# A nanobody against a bacterial four-helix bundle protein

Target, a bacterial four-helix bundle protein: MGNYKKLDVYNLAHELTINIYKITRCFPDDEKFSLVSQLRRASLSIPTNIAEGSGQLSKVNYIRFLGIARGSSFEVEYLLKLSKDFGYLNEEYYKQLNQQNESILRMLNGLIKSLKG

Starting binder, a nanobody (VHH): QVQLQESGGGLVQPGGSLRLSCAASGFTNDFYGMSWVRQAPGEGREWVSGIRSYNGSTDYADSVKGRFTIARDNVKNTLYLLMDSLKSDDTAVYYCAKKVFRFISGLIEIDESWGQGTQVTVSS

Modelled complex:
């Protein structure tokens, strides 16, 4: 509960965030304040809410922040698909990023379940 | 796999012009940009010019500004370098380079694909 740095879900979410910041550098400039901004914000929200949740004084509050992180993971899922459908991501990179995001979602669900326990 | 093939090099007199071409084949979605790099005999590689993928912005080394023009035909997936007012100092092997993203240990790394190069020789 206070050592979020050792959580696999946090570290994978951090990696996903780095990857999204790197790949969106190649998105069109006219997306800078729309799709790029939204995708970066959604991905960043995942590890930041895991970290903030781990600093909470109760399991109920921890679960609430993990729920926010989980919601952001669904937002990333949609925005990655939209990025692929617009041709900004090729199929190979979309699949790999989406796979990372799906793993994060599974780990978030498992962590929430264990805390409700 | 991206493959790059340069062409259009040759022997030209000082003040002459050449147009280099770089055809990209294979996996061709361009997420970063393309560039020309040259290597003169006995020298290291020198970046010459680059063009960004989506906004088409261009940049040039000071040594070629005003003389060289980079352009890209997105339909043909071909990068060009128009070289005017050539000098003996421009003698080099010219390489086309494309940056690609690779997934390594869970992180994306930017990697470069290079062509075989085309020789440009400027001599009287």

The site on the target combines a helical stretch from Glu15 to Cys26, the neighbouring Pro28 to Asp30, a loop from Gly87 to Asn90, and a second helical stretch from Glu92 to Gln100. Its Ile23, Cys26, Tyr93 and Leu97 offer largely nonpolar surface, while its Lys22 and Arg25 supply positive charge.

Residues are numbered sequentially along each chain, without an antibody numbering scheme. All structures and outcomes are computed predictions, with no laboratory measurement behind them. Each trial makes one replacement in the best design so far, called the reference, and is judged against it.

## Trial 1: p.Phe103Leu

If the binder undergoes p.Phe103Leu, its complex with the target is predicted to form less readily. In CDR3, Phe103 rests against target Gln96 and Leu97. Leucine offers less surface, but the variant cannot be placed reliably, so the cause is uncertain. The starting design remains the reference.

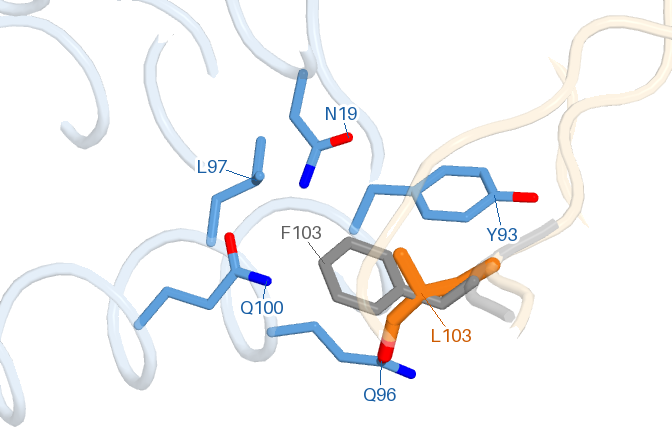
Binder p.Phe103Leu, with the old side chain in gray, the new one in orange, and target residues including Tyr93, Gln96 and Leu97 in blue. In every panel, a dashed line is a polar contact in that particular model; the discussion ignores those that don't recur across predictions.

## Trial 2: p.Asn29Leu

The replacement p.Asn29Leu probably impairs binding, as modelled. Asn29 in CDR1 lies against target Asn90, whereas the leucine variant has no dependable binding geometry. A polar side chain may suit this polar neighbour better. Asn29 is retained.

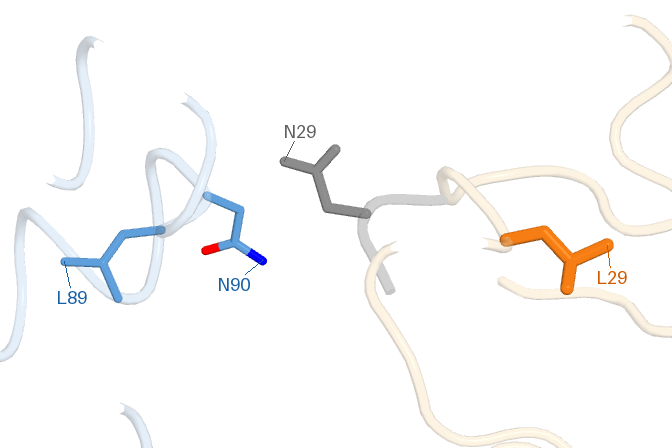
Binder p.Asn29Leu, laid onto the reference pose, with target Leu89 and Asn90.

## Trial 3: p.Arg102Lys

For the p.Arg102Lys variant, the predicted verdict is an equivalent binder. Arg102 in CDR3 only grazes target Tyr93, and lysine preserves its charge, so there may be little to lose. The variant's placement is too uncertain to confirm this, and the reference stands.

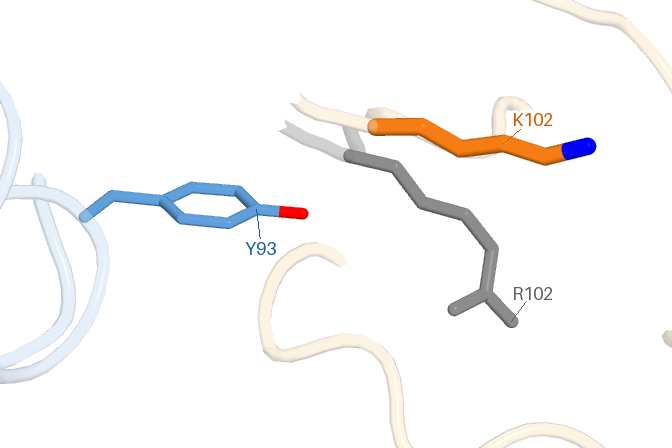
Binder p.Arg102Lys with target Tyr93.

## Trial 4: p.Phe31Glu

With p.Phe31Glu, the complex is expected to form about as readily. Phe31 in CDR1 touches target Cys26, Tyr88, Leu89 and Tyr93, while glutamate meets target Asn90 instead. That so different a side chain changes so little suggests that the ring contributes little in the starting pose. The replacement is not carried forward.

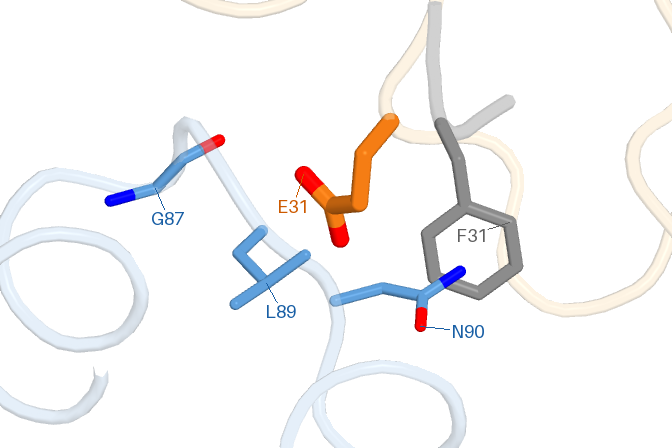
Binder p.Phe31Glu, with the old binder laid onto the new pose, beside target Gly87, Leu89 and Asn90.

## Trial 5: p.Gly33Val

The replacement p.Gly33Val is predicted to improve binding greatly. Gly33 in CDR1 has no persistent contact with the target, but valine reaches target Cys26, whose sulfur-containing side chain is a good partner for a small hydrophobic group.

The binder also shifts. Its Arg52 gains a hydrogen bond to the backbone of target Cys26, and its Tyr54 leaves target Pro28 for Gly87 and Leu89. Binder Phe31 loses target Tyr88, and binder Tyr32 loses target Cys26. The benefit may come from both the new packing and this rearrangement. The Val33 variant becomes the reference.

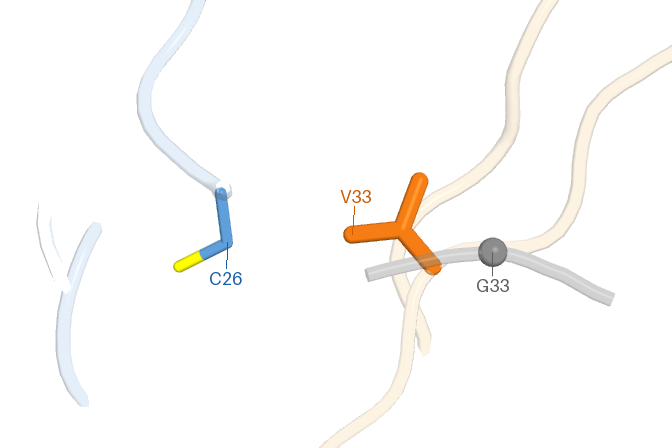
Binder p.Gly33Val with target Cys26.

## Trial 6: p.Ile108Glu

For p.Ile108Glu, the computed verdict is a severely impaired binder. Ile108 in CDR3 fits against target Asn19, Lys22, Ile23 and Tyr93, with backbone hydrogen bonds to Asn19 and Lys22. The glutamate variant finds no convincing placement, plausibly because a carboxylate must shed water to occupy this partly nonpolar surface. Ile108 stays.

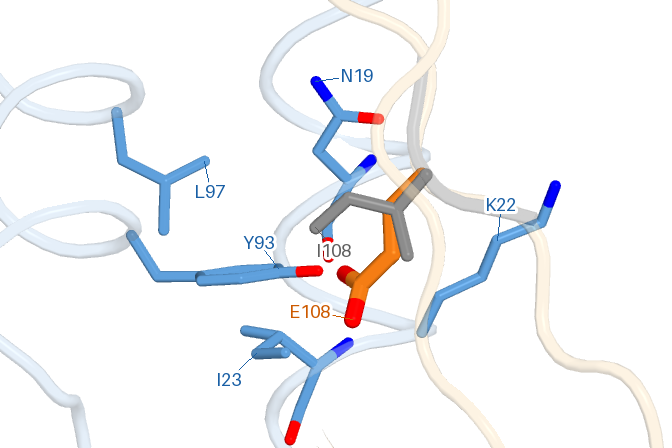
Binder p.Ile108Glu, laid onto the reference pose, with target Asn19, Lys22, Ile23 and Tyr93.

## Trial 7: p.Val33Ile

If the binder undergoes p.Val33Ile, the modelled complex forms about as readily. Both CDR1 side chains touch target Cys26. Binder Tyr54 trades target Leu89 and Asn90 for Cys26, and binder Ile108 loses target Tyr93. Valine appears to supply enough nonpolar bulk already, and it is kept.

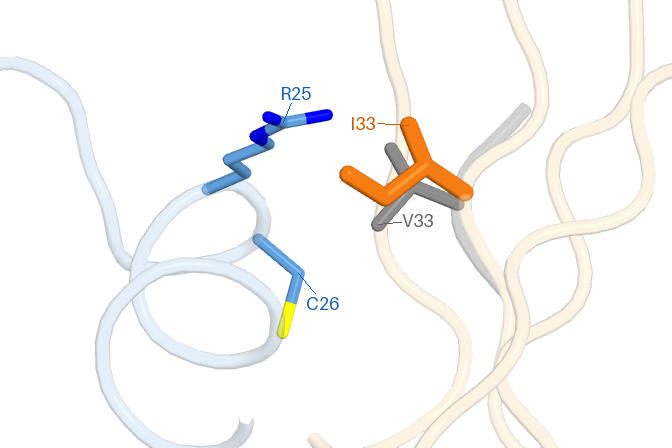
Binder p.Val33Ile with target Arg25 and Cys26.

## Trial 8: p.Phe103Leu

Made now alongside Val33, p.Phe103Leu is predicted to improve binding. The CDR3 phenylalanine lies on target Tyr93, Gln96 and Leu97; leucine lies on Glu92, Tyr93 and Gln96 and adds a backbone hydrogen bond to Tyr93. Elsewhere, binder Trp47 meets target Asp29, and target Arg25 gains packing from binder Phe101 and a salt bridge with binder Glu112. Binder Phe31 loses target Cys26.

The same replacement is unfavourable in trial 1, where the background differs only at position 33. The smaller side chain may therefore help only once the binder has shifted. Leu103 joins Val33 in the reference.

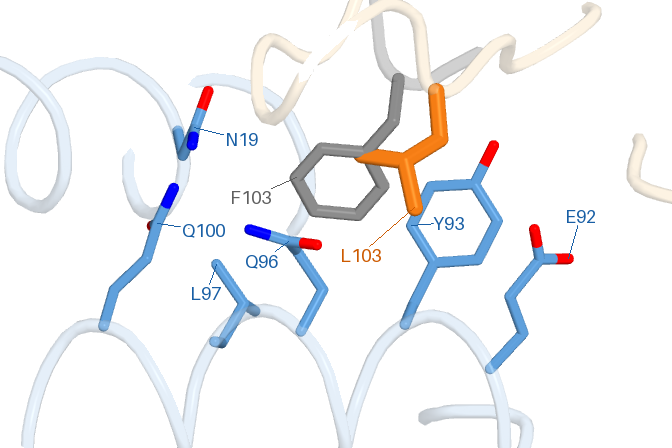
Binder p.Phe103Leu with target Glu92, Tyr93, Gln96 and Leu97.

## Trial 9: p.Ile108Gln

The p.Ile108Gln variant is predicted to be a much poorer binder. Ile108 still holds CDR3 against target Asn19, Lys22, Ile23 and Tyr93, and no reliable complex emerges with glutamine. Since glutamine is neutral, charge alone is unlikely to explain trial 6; loss of the branched hydrophobic side chain fits both results. The reference is unchanged.

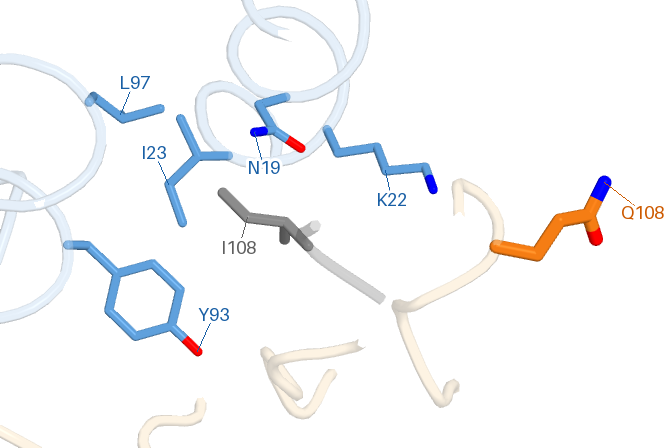
Binder p.Ile108Gln, laid onto the reference pose, with target Asn19, Lys22, Ile23 and Tyr93.

## Trial 10: p.Phe31Leu

With p.Phe31Leu, the complex is expected to form far less readily. Phe31 in CDR1 now contacts target Ile23, Asn90 and Tyr93, and leucine keeps all but Asn90. Binder Tyr54 loses hydrogen bonds to the target backbone at Gly87 and Tyr88, and binder Trp47 leaves target Asp29. A new hydrogen bond from binder Arg52 to the target backbone at Phe27, and packing of binder Phe101 against target Lys22, evidently do not compensate. The ring seems to matter more in this pose than in trial 4, and it is retained.

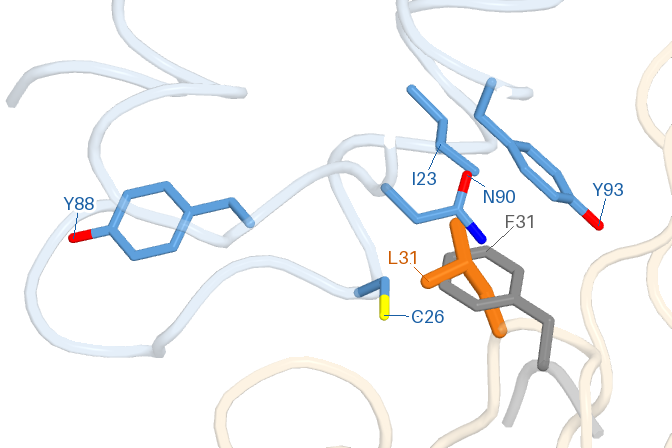
Binder p.Phe31Leu with target Ile23, Asn90 and Tyr93.

## Trial 11: p.Ile110Glu

The replacement p.Ile110Glu sharply impairs predicted binding. Ile110 in CDR3 leans on target Lys22 and Arg25. Their charges might seem to invite glutamate, yet the variant has no well-defined pose. Isoleucine probably uses the hydrocarbon stems of these long side chains, which a carboxylate suits poorly. The reference stands.

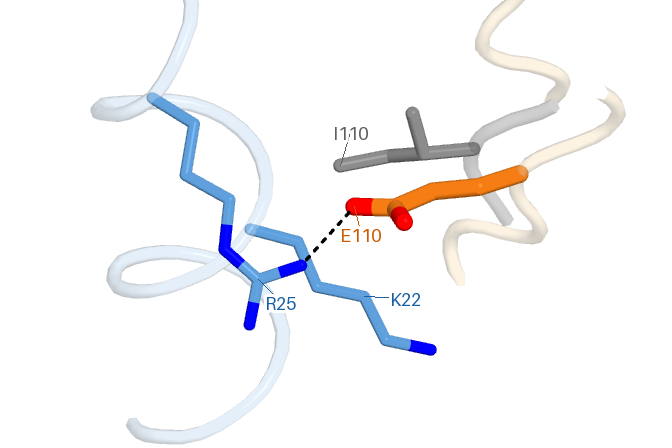
Binder p.Ile110Glu with target Lys22 and Arg25.

## Trial 12: p.Phe101Asp

For p.Phe101Asp, the computed verdict is a greatly impaired binder. Phe101 in CDR3 spans target Ile23, Arg25, Cys26 and Tyr93, with a backbone hydrogen bond to Tyr93. The variant cannot be positioned with confidence. Short, charged aspartate presumably cannot replace a ring that bridges both helices, and Phe101 stays.

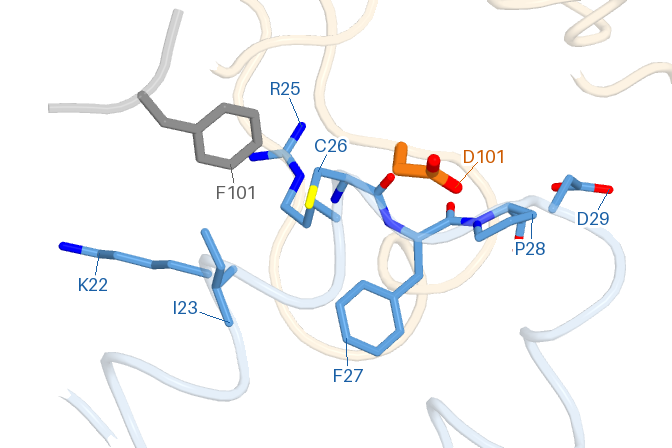
Binder p.Phe101Asp, laid onto the reference pose, with target Ile23, Arg25 and Cys26.

## Trial 13: p.Phe31Ile

If the binder undergoes p.Phe31Ile, its complex is predicted to form far less readily. At this CDR1 position, isoleucine keeps target Ile23 and Tyr93 but exchanges Asn90 for Cys26. As with leucine, binder Tyr54 loses its hydrogen bonds to target Gly87 and Tyr88, and binder Trp47 loses target Asp29. Hydrophobicity alone appears insufficient, and the flat ring may help position these other contacts. Phe31 is kept.

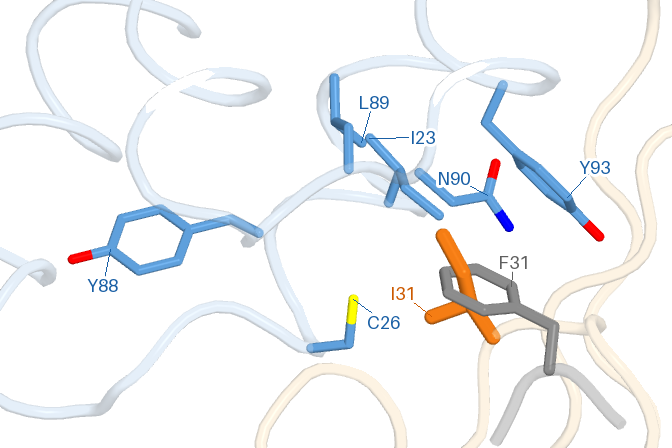
Binder p.Phe31Ile with target Ile23, Cys26, Asn90 and Tyr93.

## Trial 14: p.Ile108Glu

Repeated with Leu103 present, p.Ile108Glu is predicted to impair binding severely. The CDR3 contacts with target Asn19, Lys22, Ile23 and Tyr93 again give way to an unreliable pose. The preference for isoleucine holds in both backgrounds, and the reference is unchanged.

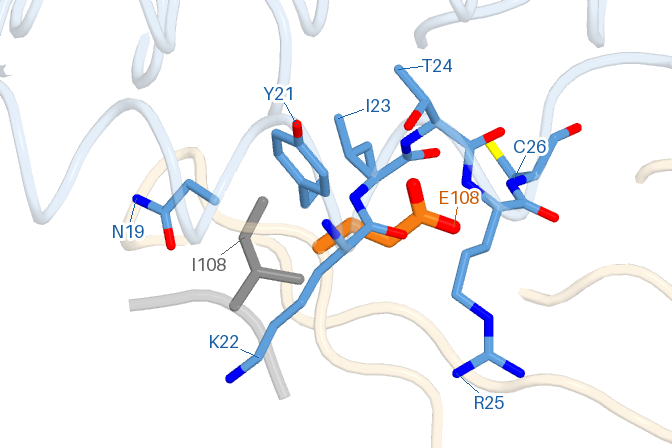
Binder p.Ile108Glu, laid onto the reference pose, with target Asn19, Lys22, Ile23 and their neighbours.

## Trial 15: p.Phe31Tyr

For p.Phe31Tyr, the predicted verdict is an impaired binder. Tyrosine preserves the CDR1 contacts with target Ile23, Asn90 and Tyr93, adds Cys26, and hydrogen-bonds to the target backbone at Tyr88. These contacts do not explain the decline, although burying a hydroxyl may carry a cost. The penalty is smaller than with leucine or isoleucine, consistent with a preference for a ring in this pose. Phe31 remains.

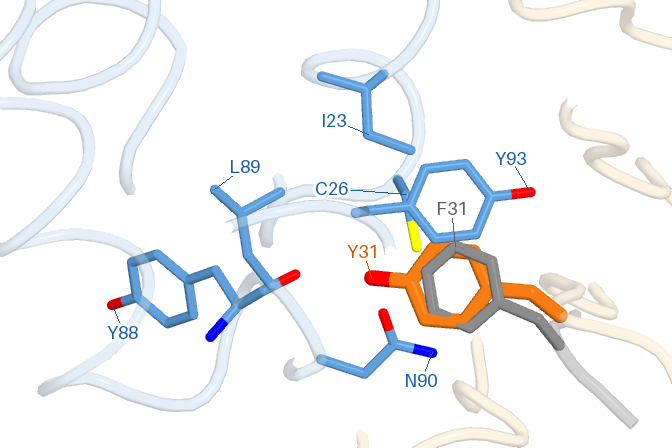
Binder p.Phe31Tyr with target Ile23, Cys26, Tyr88, Asn90 and Tyr93.

## Trial 16: p.Ile110Val

With p.Ile110Val, the complex is expected to form more readily. The shorter CDR3 side chain keeps target Lys22 and releases Arg25, while binder Phe31 regains target Cys26. Unlike glutamate, valine preserves the branched, nonpolar character, and its smaller size may let the surfaces settle together. Val110 enters the reference.

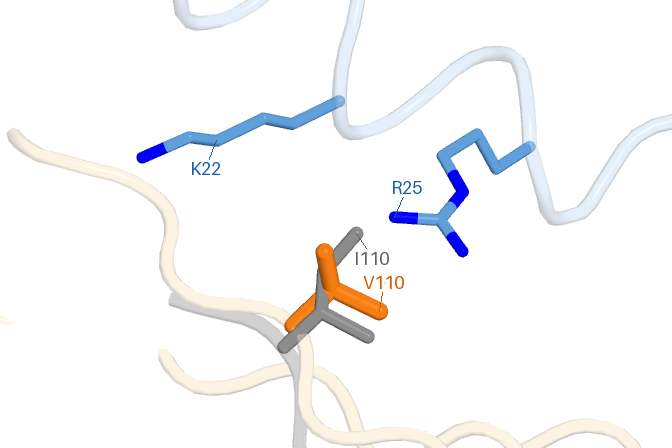
Binder p.Ile110Val with target Lys22 and Arg25.

## Trial 17: p.Tyr54Asp

The replacement p.Tyr54Asp probably improves binding, as modelled. Tyr54 in CDR2 lies along target Tyr88, Leu89 and Asn90 and hydrogen-bonds to the target backbone at Gly87, Tyr88 and Leu89. Aspartate instead forms a hydrogen bond with target Asn90.

Binder Arg52 leaves target Pro28 to rest against Tyr88 and hydrogen-bond to its backbone. Binder Phe31 loses target Ile23, and binder Asn55 loses its hydrogen bond to the backbone of target Gly87. A short polar residue may make room for binder Arg52 at this loop, outweighing the lost contacts. Asp54 is carried forward.

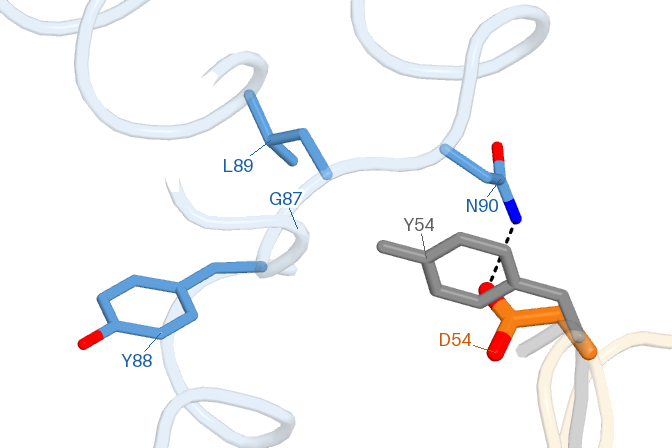
Binder p.Tyr54Asp with target Gly87, Tyr88, Leu89 and Asn90.

## The resulting design

The best design of the series carries p.Gly33Val, p.Tyr54Asp, p.Phe103Leu and p.Ile110Val. It is predicted to bind far better than the starting design, and its interface is modelled with confidence.

Final binder: QVQLQESGGGLVQPGGSLRLSCAASGFTNDFYVMSWVRQAPGEGREWVSGIRSDNGSTDYADSVKGRFTIARDNVKNTLYLLMDSLKSDDTAVYYCAKKVFRLISGLIEVDESWGQGTQVTVSS

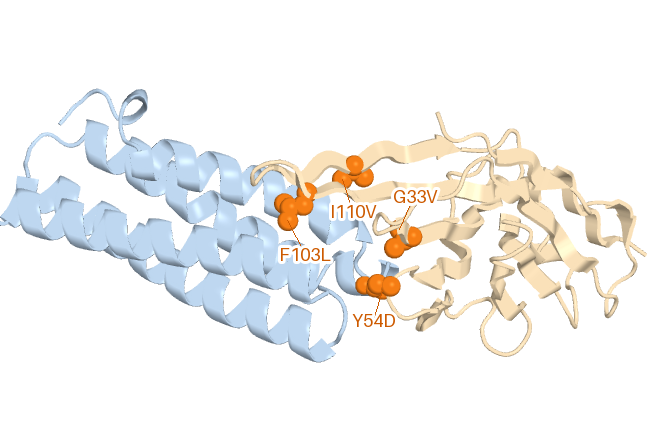
The whole final complex, with the target in pale blue, the binder in pale orange, and the side chains that differ from the start as orange spheres.

## What this target wants from a binder

The predictions favour a hydrophobic centre over target Ile23, Cys26 and Tyr93. The binder supplies it through aromatic Phe31 and Phe101, a branched valine or isoleucine at position 33, and Ile108. Backbone hydrogen bonds from CDR3 to target Asn19, Lys22, Tyr93 and Gln100 accompany this packing.

Around that centre, the predictions favour smaller binder side chains: nonpolar Val110 against target Lys22, polar Asp54 at target Asn90, and Leu103 against target Glu92, Tyr93 and Gln96, the last of these helping with Val33 but not with Gly33. Binder Glu109 and Glu112 form modelled salt bridges with target Lys22 and Arg25, respectively, although no trial tests them directly.

The predictions disfavour acidic side chains at binder positions 101, 108 and 110, even beside the target's positive charges. They also disfavour glutamine at 108, leucine at 29 in the starting design, and leucine, isoleucine or tyrosine at 31 once Val33 and Leu103 are present. Because these preferences can depend on the pose, a replacement is worth reassessing whenever the binder shifts.